Swapping residues in a minibinder against a bacterial HK97 gp10 family phage protein

Target, a bacterial HK97 gp10 family phage protein (possibly one domain of it): MCSALLDYLSKYLRDVETAVRQTEDAYVERYEEEIISAWRVNLRIRIRFRKGHMLELNEAVIGDAGRPRHLGYRYHFQDEQNKLVFRYDNTLHFLGLENFPHHKHIPGKVAGVVEPSILKVIEEARRLAQ

Starting binder: DPDAFFALLGLYPAREYPDSVEFIIEDGGEPFIVPISREEIARFEALMAAATPEERERLRALLLRQLRLRARQAARRRRRR

Computed backbone of the complex, before any changes:
């Protein structure tokens, strides 16, 4: 009973699916939830927009009695020519940036960022794919 | 025995093949056929065998969600052809 009311992993997965399904002018090429354990899921999503842009969302989500947490994520968005528009990830390569390990890549630049919300990344991609 | 395993999850097989089992799952009142390999079945059985009662409830919910996602994706591909 209590775990069902406080199961933030299930809510997170539902919220992500809802946001993906509500993305207009987009086709879902991949939507996989790989079950690692009762408390861990690897999420793999690929969305193709009508004009050819592609958003790929990969992350490892751990859910316990508290909030979902990420072991790692990579949210990659590219144009119709497969060139980078942006990518958010938390690889441990940029030790000197603000907000380490979270960073954003754009052509020719990498910057530290606050950990992104997957829902806000979907919205950013949708706006840029118009 | 895939029948016994999936019966505990409320899923019943429709057809069996050497390497997979097809299950019928309802989503939104519509039936869908979802194939599950015997390798996948074995992996889920191992997860369930090692799980506490709470973990089994969570694994059941996650598995049903995964199967519904597969069913919805397969249905979309058929409509696009």
């Amino acid at each position: 009973m209590c775990s069902a009311l406080l199961d933030y992993l299930s809510k997170y997965l539902r919220d992500v699916e809802t946001a993906v399904r509500q993305t207009e002018d987009a086709y879902v090429e991949r939507y996989e939830e790989e079950i690692i354990s009762a408390w861990r899921v690897n999420l793999r999503i690929r969305i193709r927009f009508r004009k050819g842009h592609m958003l790929e969302l990969n992350e490892a989500v751990i859910g316990d009695a508290g909030r979902p947490r990420h072991l790692g994520y990579r949210y990659h968005f590219q144009d119709e020519q497969n060139k980078l528009v942006f990518r958010y990830d938390n690889t441990l390569h940029f030790l000197g940036l603000e907000n380490f390990p979270h960073h954003k890549h754009i052509p020719g630049k990498v910057a530290g960022v606050v950990e992104p919300s997957i829902l806000k990344v979907i919205e950013e991609a949708r706006r840029l794919a118009q | 025995d895939p029948d016994a395993f999936f019966a505990l999850l409320g899923l019943y097989p429709a057809r069996e093949y050497p390497d997979s089992v097809e299950f019928i799952i309802e989503d939104g009142g519509e039936p869908f056929i979802v194939p599950i390999s015997r390798e996948e079945i074995a992996r889920f059985e191992a997860l369930m065998a090692a799980a506490t009662p709470e973990e089994r409830e969570r694994l059941r919910a996650l598995l049903l969600r995964q199967l519904r996602l597969r069913a919805r994706q397969a249905a979309r591909r058929r409509r696009r052809r």

All the structures and binding effects here are computed, and none has been measured.

The first variant, E54M/L69V, is predicted to strengthen binding and becomes the best design so far. Both swaps are in the binder's third helix. Met54 rests against the target's Trp39 as Glu54 did, and an uncharged, flexible side chain may suit that aromatic ring better. Leu69 touched the target's Glu17, Tyr31 and Glu33, while the shorter Val69 keeps only Tyr31, perhaps leaving the acids less crowded by a greasy group. The binder's Arg58 and Arg77 also gain hydrogen bonds to the target backbone. The swaps arrive together, so neither can take the credit alone.

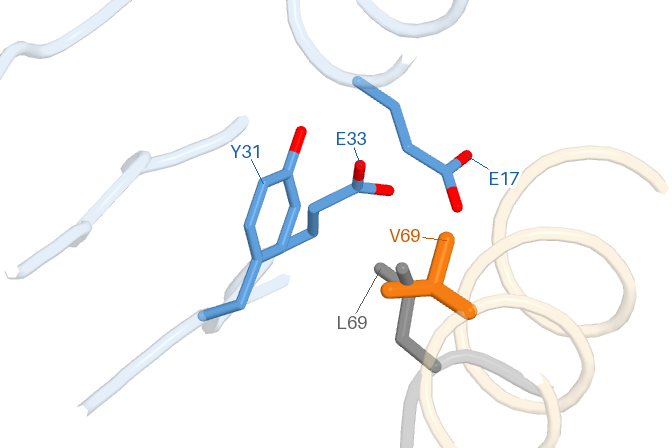
L69V beside the target's Glu17, Tyr31 and Glu33, with the old side chain in gray, the new one in orange and target residues in blue. The close-ups each come from a single predicted structure, whose polar contacts are dashed; only those that persist from model to model count as bonds in the text.

With R65A, the binder is far less likely to bind, by the model. Arg65, midway along the third helix, forms salt bridges with the target's Glu17 and Glu33, hydrogen bonds to the backbone of Leu13, and lies against Leu13 and Arg14. Alanine has neither the reach nor the charge for this, and the model can no longer place the binder reliably. Arg65 looks like an anchor.

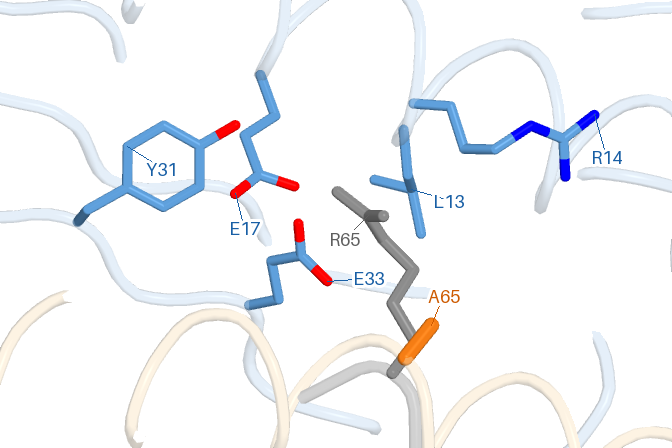
R65A laid onto the earlier design's pose, near the target's Leu13, Arg14, Glu17, Tyr31 and Glu33.

R58Y is predicted to weaken binding. Earlier in the same helix, Arg58 pairs with the target's Asp7, hydrogen bonds to the backbone at Ala38 and Gly63, and leans on Trp39. Tyrosine trades these for backbone bonds at Leu6 and Ser10 and packing against Leu6, Leu9 and Ala38, while the binder's Leu62 loses the target's Val41. The ring finds partners, but they apparently don't replace what arginine had around the Ala38 and Trp39 loop.

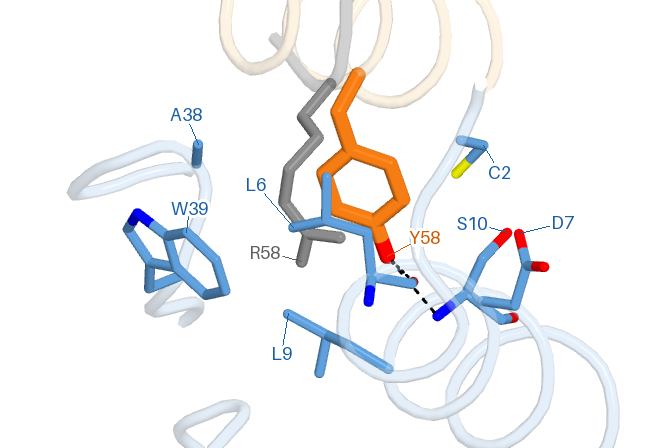
R58Y among target residues including Leu6, Asp7, Leu9, Ser10, Ala38 and Trp39.

Combining E55Q/R58Y/L63I/R77Y, all in the third helix, is predicted to be very harmful. Gln55 stays against the target's Ala38 and Trp39 but lacks the hydrogen bond Glu55 made to Trp39. Tyr58 turns toward the target's Cys2, Leu5 and Leu6, and the binder's Met54 also leaves Trp39. Ile63 keeps leucine's contact with the target's Ile35, and Tyr77 exchanges a backbone bond at Glu29 for one at Val28 plus packing on Tyr27. The loosened hold on Trp39 is a plausible cause, though only R58Y has been tried separately.

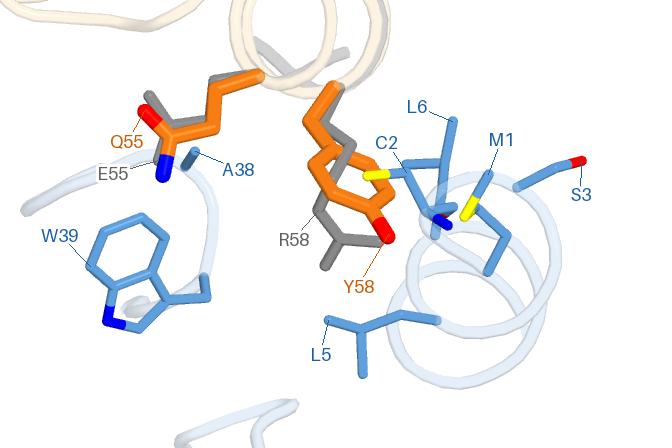
R58Y and E55Q with the target's Cys2, Leu5, Leu6, Ala38 and Trp39.

The variant L47F/L62A is predicted to weaken binding severely, leaving no trustworthy docked structure. Leu62, in the third helix, had filled a hydrophobic patch formed by the target's Ile35, Ala38 and Val41, and Leu47, in the second, had touched Ile36. Alanine would leave much of that patch empty, and phenylalanine may be too bulky at 47. Either could be responsible.

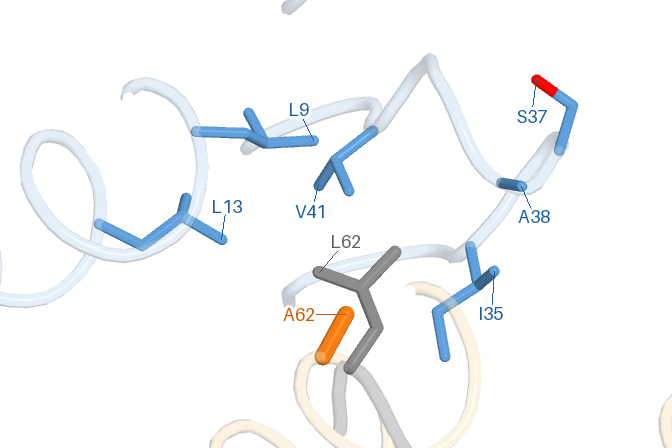
L62A laid onto the earlier design's pose, facing the target's Leu9, Leu13, Ile35, Ala38 and Val41.

R58E/L62R also makes the binder much less likely to bind, by the model, which again settles on no convincing arrangement. Glutamate at 58 would put a negative charge where arginine had paired with the target's Asp7 and donated hydrogen bonds to backbone carbonyls. Arginine at 62 would push a charge into the nonpolar patch around Ile35 and Val41. Both are chemically unpromising, and their effects can't be separated.

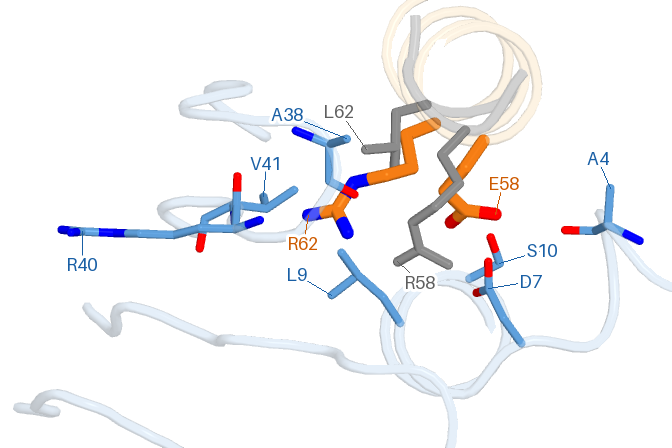
R58E and L62R laid onto the earlier design's pose, near the target's Asp7, Leu9, Ala38 and Val41.

For R58K, the prediction is weaker binding. Lysine keeps the salt bridge with the target's Asp7 and picks up Ser3 and Leu6, but gives up the backbone bonds at Ala38 and Gly63 and the contact with Trp39. The binder's Met54 loses Trp39 too, and Glu55 loses its hydrogen bond there. Positive charge is evidently not enough. Arginine's flat guanidinium group, with its several hydrogen bond donors, probably helps hold this end of the helix against the target loop.

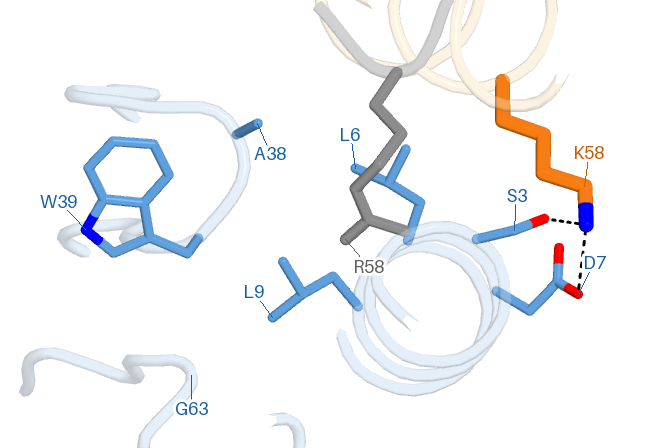
R58K with target residues including Ser3, Leu6, Asp7, Ala38, Trp39 and Gly63.

F5L/T52D is predicted to weaken binding sharply. Neither Phe5 in the binder's first helix nor Thr52 in the loop before its third has a lasting target contact. Leu5 has none either, and Asp52 only grazes the target's Met1. Yet the binder shifts, with Met54 leaving the target's Trp39 and Glu55 trading Ala38 and its Trp39 hydrogen bond for Cys2 and Leu6. Direct contacts at the swapped positions don't explain this, so the cause may lie in the binder's own packing.

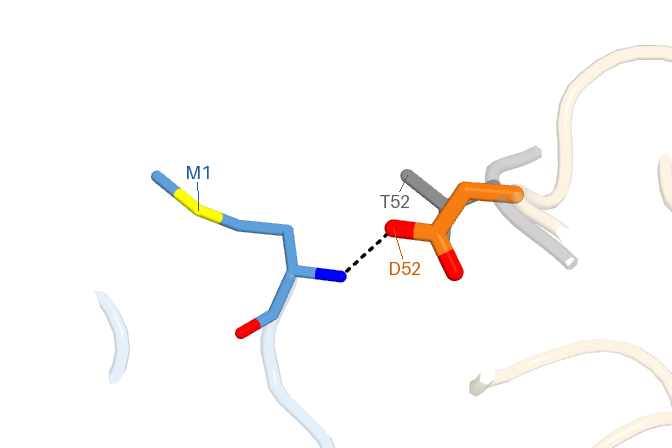
T52D near the target's Met1, with the old binder laid onto the new pose.

The model rates L63Y less likely to bind. Tyrosine sits against the target's Ile35 as Leu63 did, but other third-helix contacts change. Arg65 loses Arg14 and its backbone bond to Leu13 on the target, and Arg58 leaves Asp7 while gaining some packing. The larger ring may nudge the helix enough to disturb the Arg65 anchor.

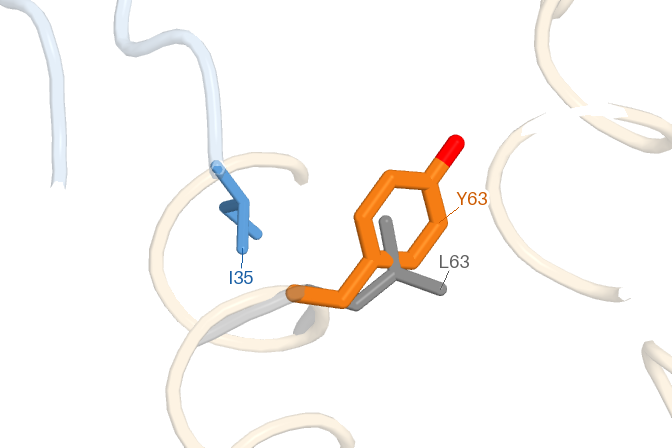
L63Y next to the target's Ile35.

E57R/R65Y is predicted to do great harm to binding, and the model cannot dock it with any confidence. The binder's Glu57 had no persistent target contact, whereas Arg65 bridged the target's Glu17 and Glu33. Tyrosine supplies bulk but no positive charge. Given the result with R65A, losing the arginine is the likelier cause, although E57R may contribute.

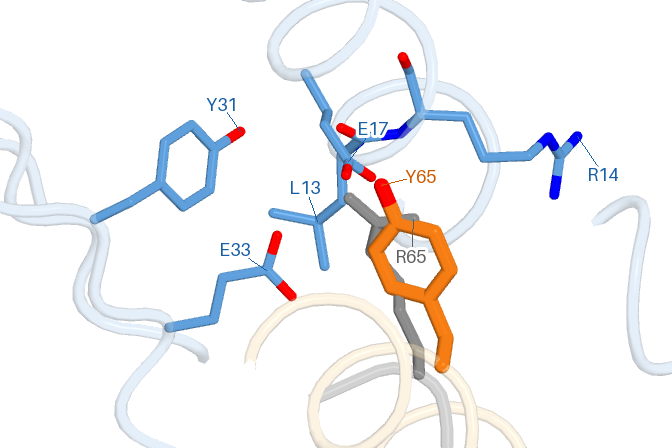
R65Y laid onto the earlier design's pose, near the target's Leu13, Arg14, Glu17, Tyr31 and Glu33.

Q73L is predicted to be harmless, with no clear benefit, and is not kept. Gln73, toward the far end of the third helix, only brushes the target's Val28 and Tyr31. Leucine makes proper contact with Tyr31, but that modest addition seems too little to matter.

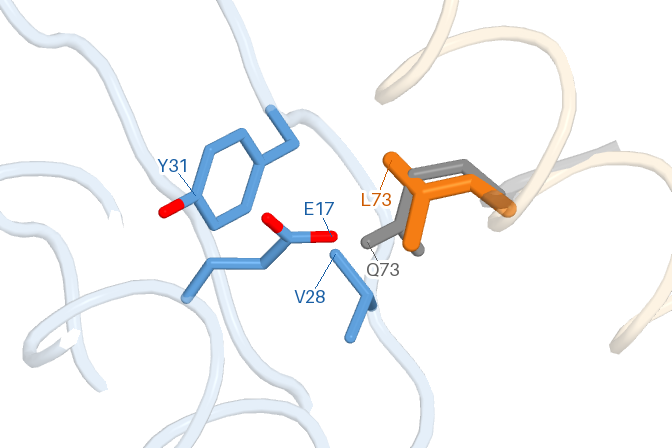
Q73L with the target's Glu17, Val28 and Tyr31.

Q73M is predicted to be helpful, and it joins the best design so far. Methionine packs against the target's Arg21, Val28 and Tyr31, and the binder's Arg76 also reaches Val28. A long, unbranched nonpolar side chain seems to span this surface in a way that polar glutamine and branched leucine do not. The binder's Arg77 loses its backbone bond to Glu29, and Arg58 exchanges the Asp7 salt bridge for packing on Leu6 and Ala38, so that bridge appears dispensable.

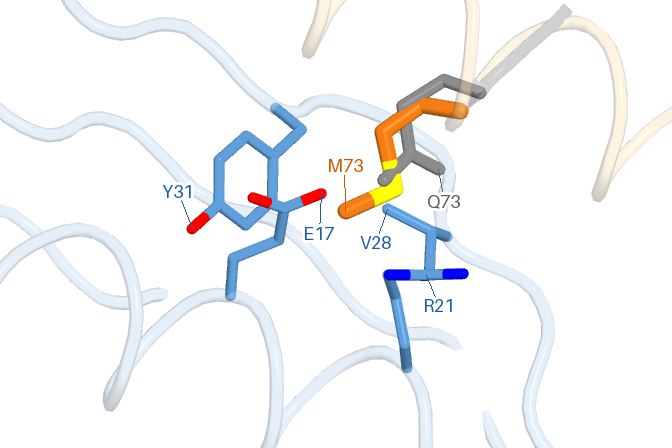
Q73M with the target's Glu17, Arg21, Val28 and Tyr31.

With R72S/R76Y, binding is predicted to weaken. Serine at 72 hydrogen bonds to the target's Arg21 but gives up the salt bridge with Glu17. One helical turn on, Arg76 had bonded to the target backbone at Arg21, Thr23 and Ala26, while Tyr76 bonds at Ala26 and Val28 and loses the packing on Arg21. Serine does remove a positive charge close to Arg21, but the lost ion pair may count for more. Neither swap is isolated here.

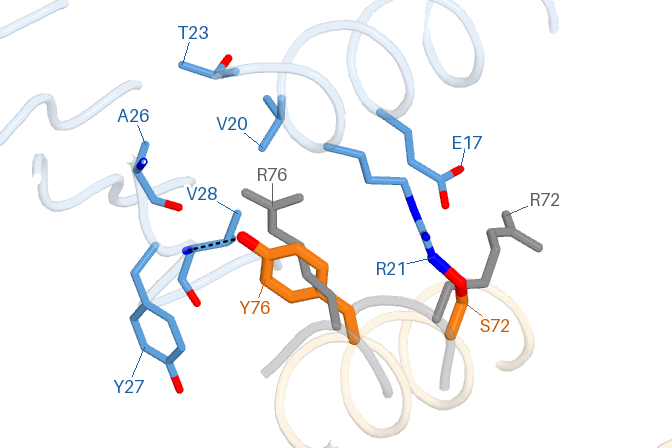
R76Y and R72S near the target's Glu17, Arg21, Thr23, Ala26 and Val28.

R43H/T52D/M54E/R76A leaves predicted binding about the same and is not carried forward. In the second helix, Arg43 only skimmed the target's Glu34, and His43 forms a hydrogen bond to the backbone of Ile35. Asp52 makes no lasting contact, Glu54 loses methionine's packing on the target's Cys2 and Trp39, and Ala76 loses all of arginine's contacts. Gains and losses may cancel, or positions 54 and 76 may matter less than their contacts suggest. That T52D is tolerated here also casts suspicion on F5L in the earlier pair.

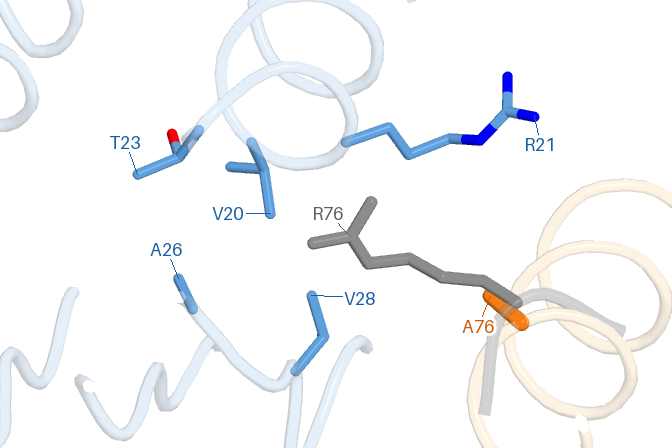
R76A with the target's Val20, Arg21, Thr23, Ala26 and Val28.

L59F is predicted to be harmful. Leu59, in the third helix, lies against the target's Ser37 and Ala38, and phenylalanine keeps both while adding Ile35. Its binder neighbors lose out, however, as Leu47 leaves Ile36, Leu62 leaves Ala38, and Glu55 drops its hydrogen bond to Trp39. The ring probably crowds a region that is already well filled.

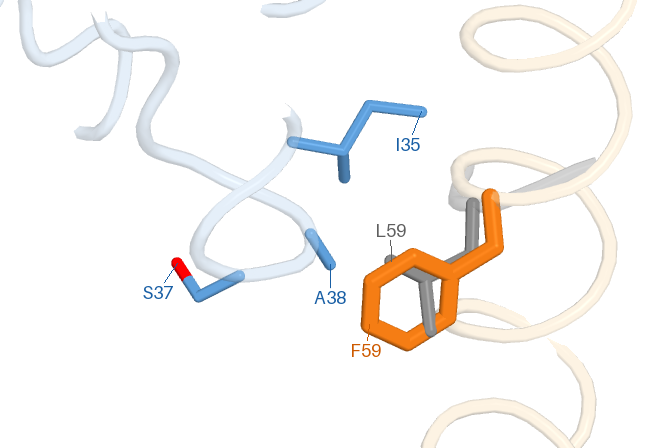
L59F against the target's Ile35, Ser37 and Ala38.

By the model, R43E/L59V/M73Q/R76V is far less likely to bind. Glu43 finds no steady partner and brings a negative charge to a position near the target's Glu34. Val59 keeps Ala38 but loses Ser37, Gln73 keeps Tyr31 but loses Arg21 and Val28, and Val76 has no lasting hold on the target. Undoing the helpful Q73M probably accounts for part of the drop, and the other swaps thin the interface at both ends.

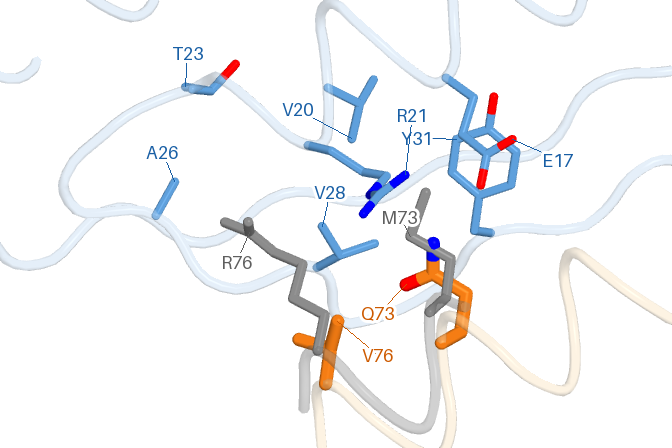
M73Q and R76V near the target's Arg21, Thr23, Ala26, Val28 and Tyr31.

D3R/R43H/M48F/L63I is predicted to strengthen binding, and all four swaps enter the best design so far. His43 again hydrogen bonds to the backbone of the target's Ile35, and Ile63 keeps leucine's contact with that side chain. The binder's Phe44 now packs against Ile35 as well, and Gln66 against Glu33, while Arg76 loses its bond to Thr23. Positions 3 and 48, in the first and second helices, make no steady target contact before or after, so any effect there is presumably indirect. A snugger fit around Ile35 is a reasonable explanation, but no single swap can be credited.

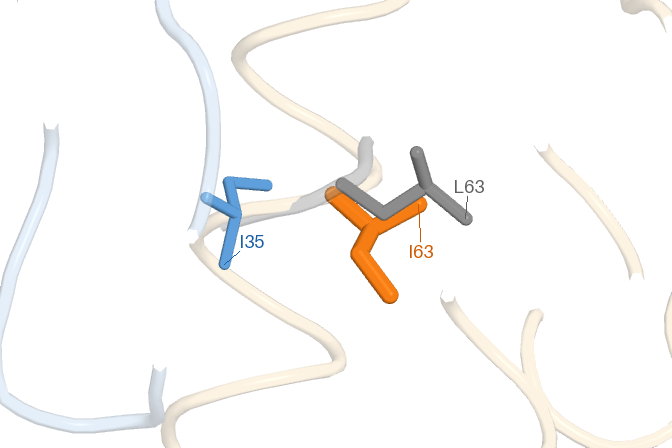
L63I beside the target's Ile35.

Swapping in R72H is predicted to weaken binding. Histidine is shorter than arginine and mostly uncharged at neutral pH, and it loses the salt bridge to the target's Glu17 without finding another partner. Nearby, the binder's Met73 leaves Glu17, and Arg76 loses Val28 and its backbone bond to Arg21. Together with the serine variant, this suggests that the ion pair steadies the far end of the helix.

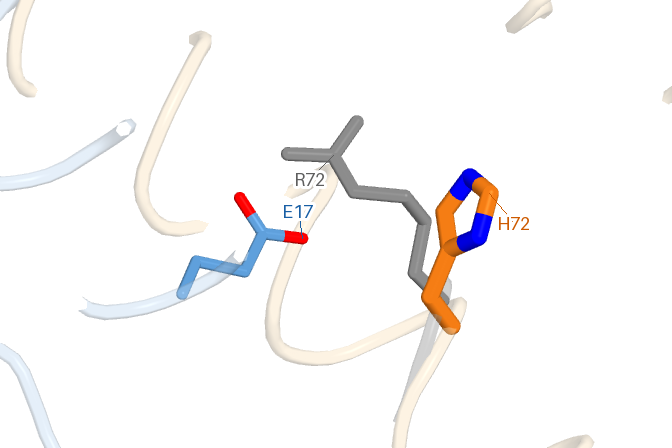
R72H near the target's Glu17.

The best design overall carries D3R/R43H/M48F/E54M/L63I/L69V/Q73M. It has a confidently modelled interface and is predicted to bind far more strongly than the starting binder.

Final binder: DPRAFFALLGLYPAREYPDSVEFIIEDGGEPFIVPISREEIAHFEALFAAATPMERERLRALILRQLRVRARMAARRRRRR

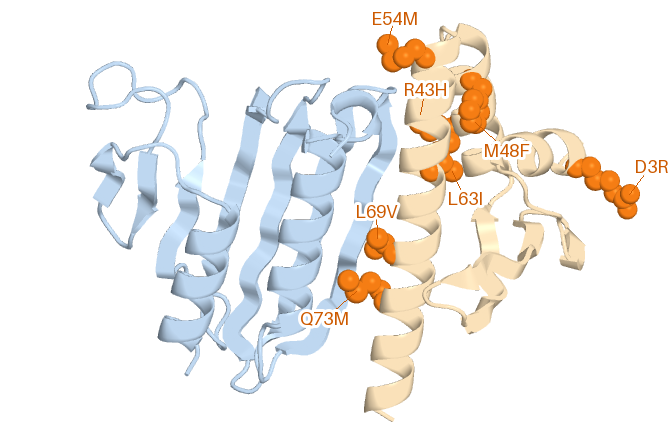
The final complex, with the target in pale blue, the binder in pale orange and side chains that differ from the start as orange spheres.

For this target, the predictions favor a long binder helix with arginines on either side of a compact hydrophobic center. Arg65, between the target's Glu17 and Glu33, has the strongest support, and Arg72 adds its own salt bridge to Glu17. Position 58 favors arginine over lysine or tyrosine, apparently for its hold on the Ala38 and Trp39 loop, where the binder's Glu55 and Met54 also sit. The center favors aliphatic side chains, with Leu59 against the target's Ala38, Leu62 against Ile35, Ala38 and Val41, and isoleucine or leucine at 63 against Ile35. The binder's His43, Phe44 and Leu47 help enclose that strand.

Farther along, the predictions favor methionine at 73, reaching the target's Arg21 and Tyr31. Val69, Met54 and His43 belong to improved designs but are never tested alone, and Arg76 may be replaceable despite its backbone bonds. The changes to avoid, by the model, are removing the arginines at 58, 65 or 72, putting aromatic rings at 59 or 63, and, on evidence from paired swaps only, shrinking or charging Leu62 or altering Phe5 away from the interface.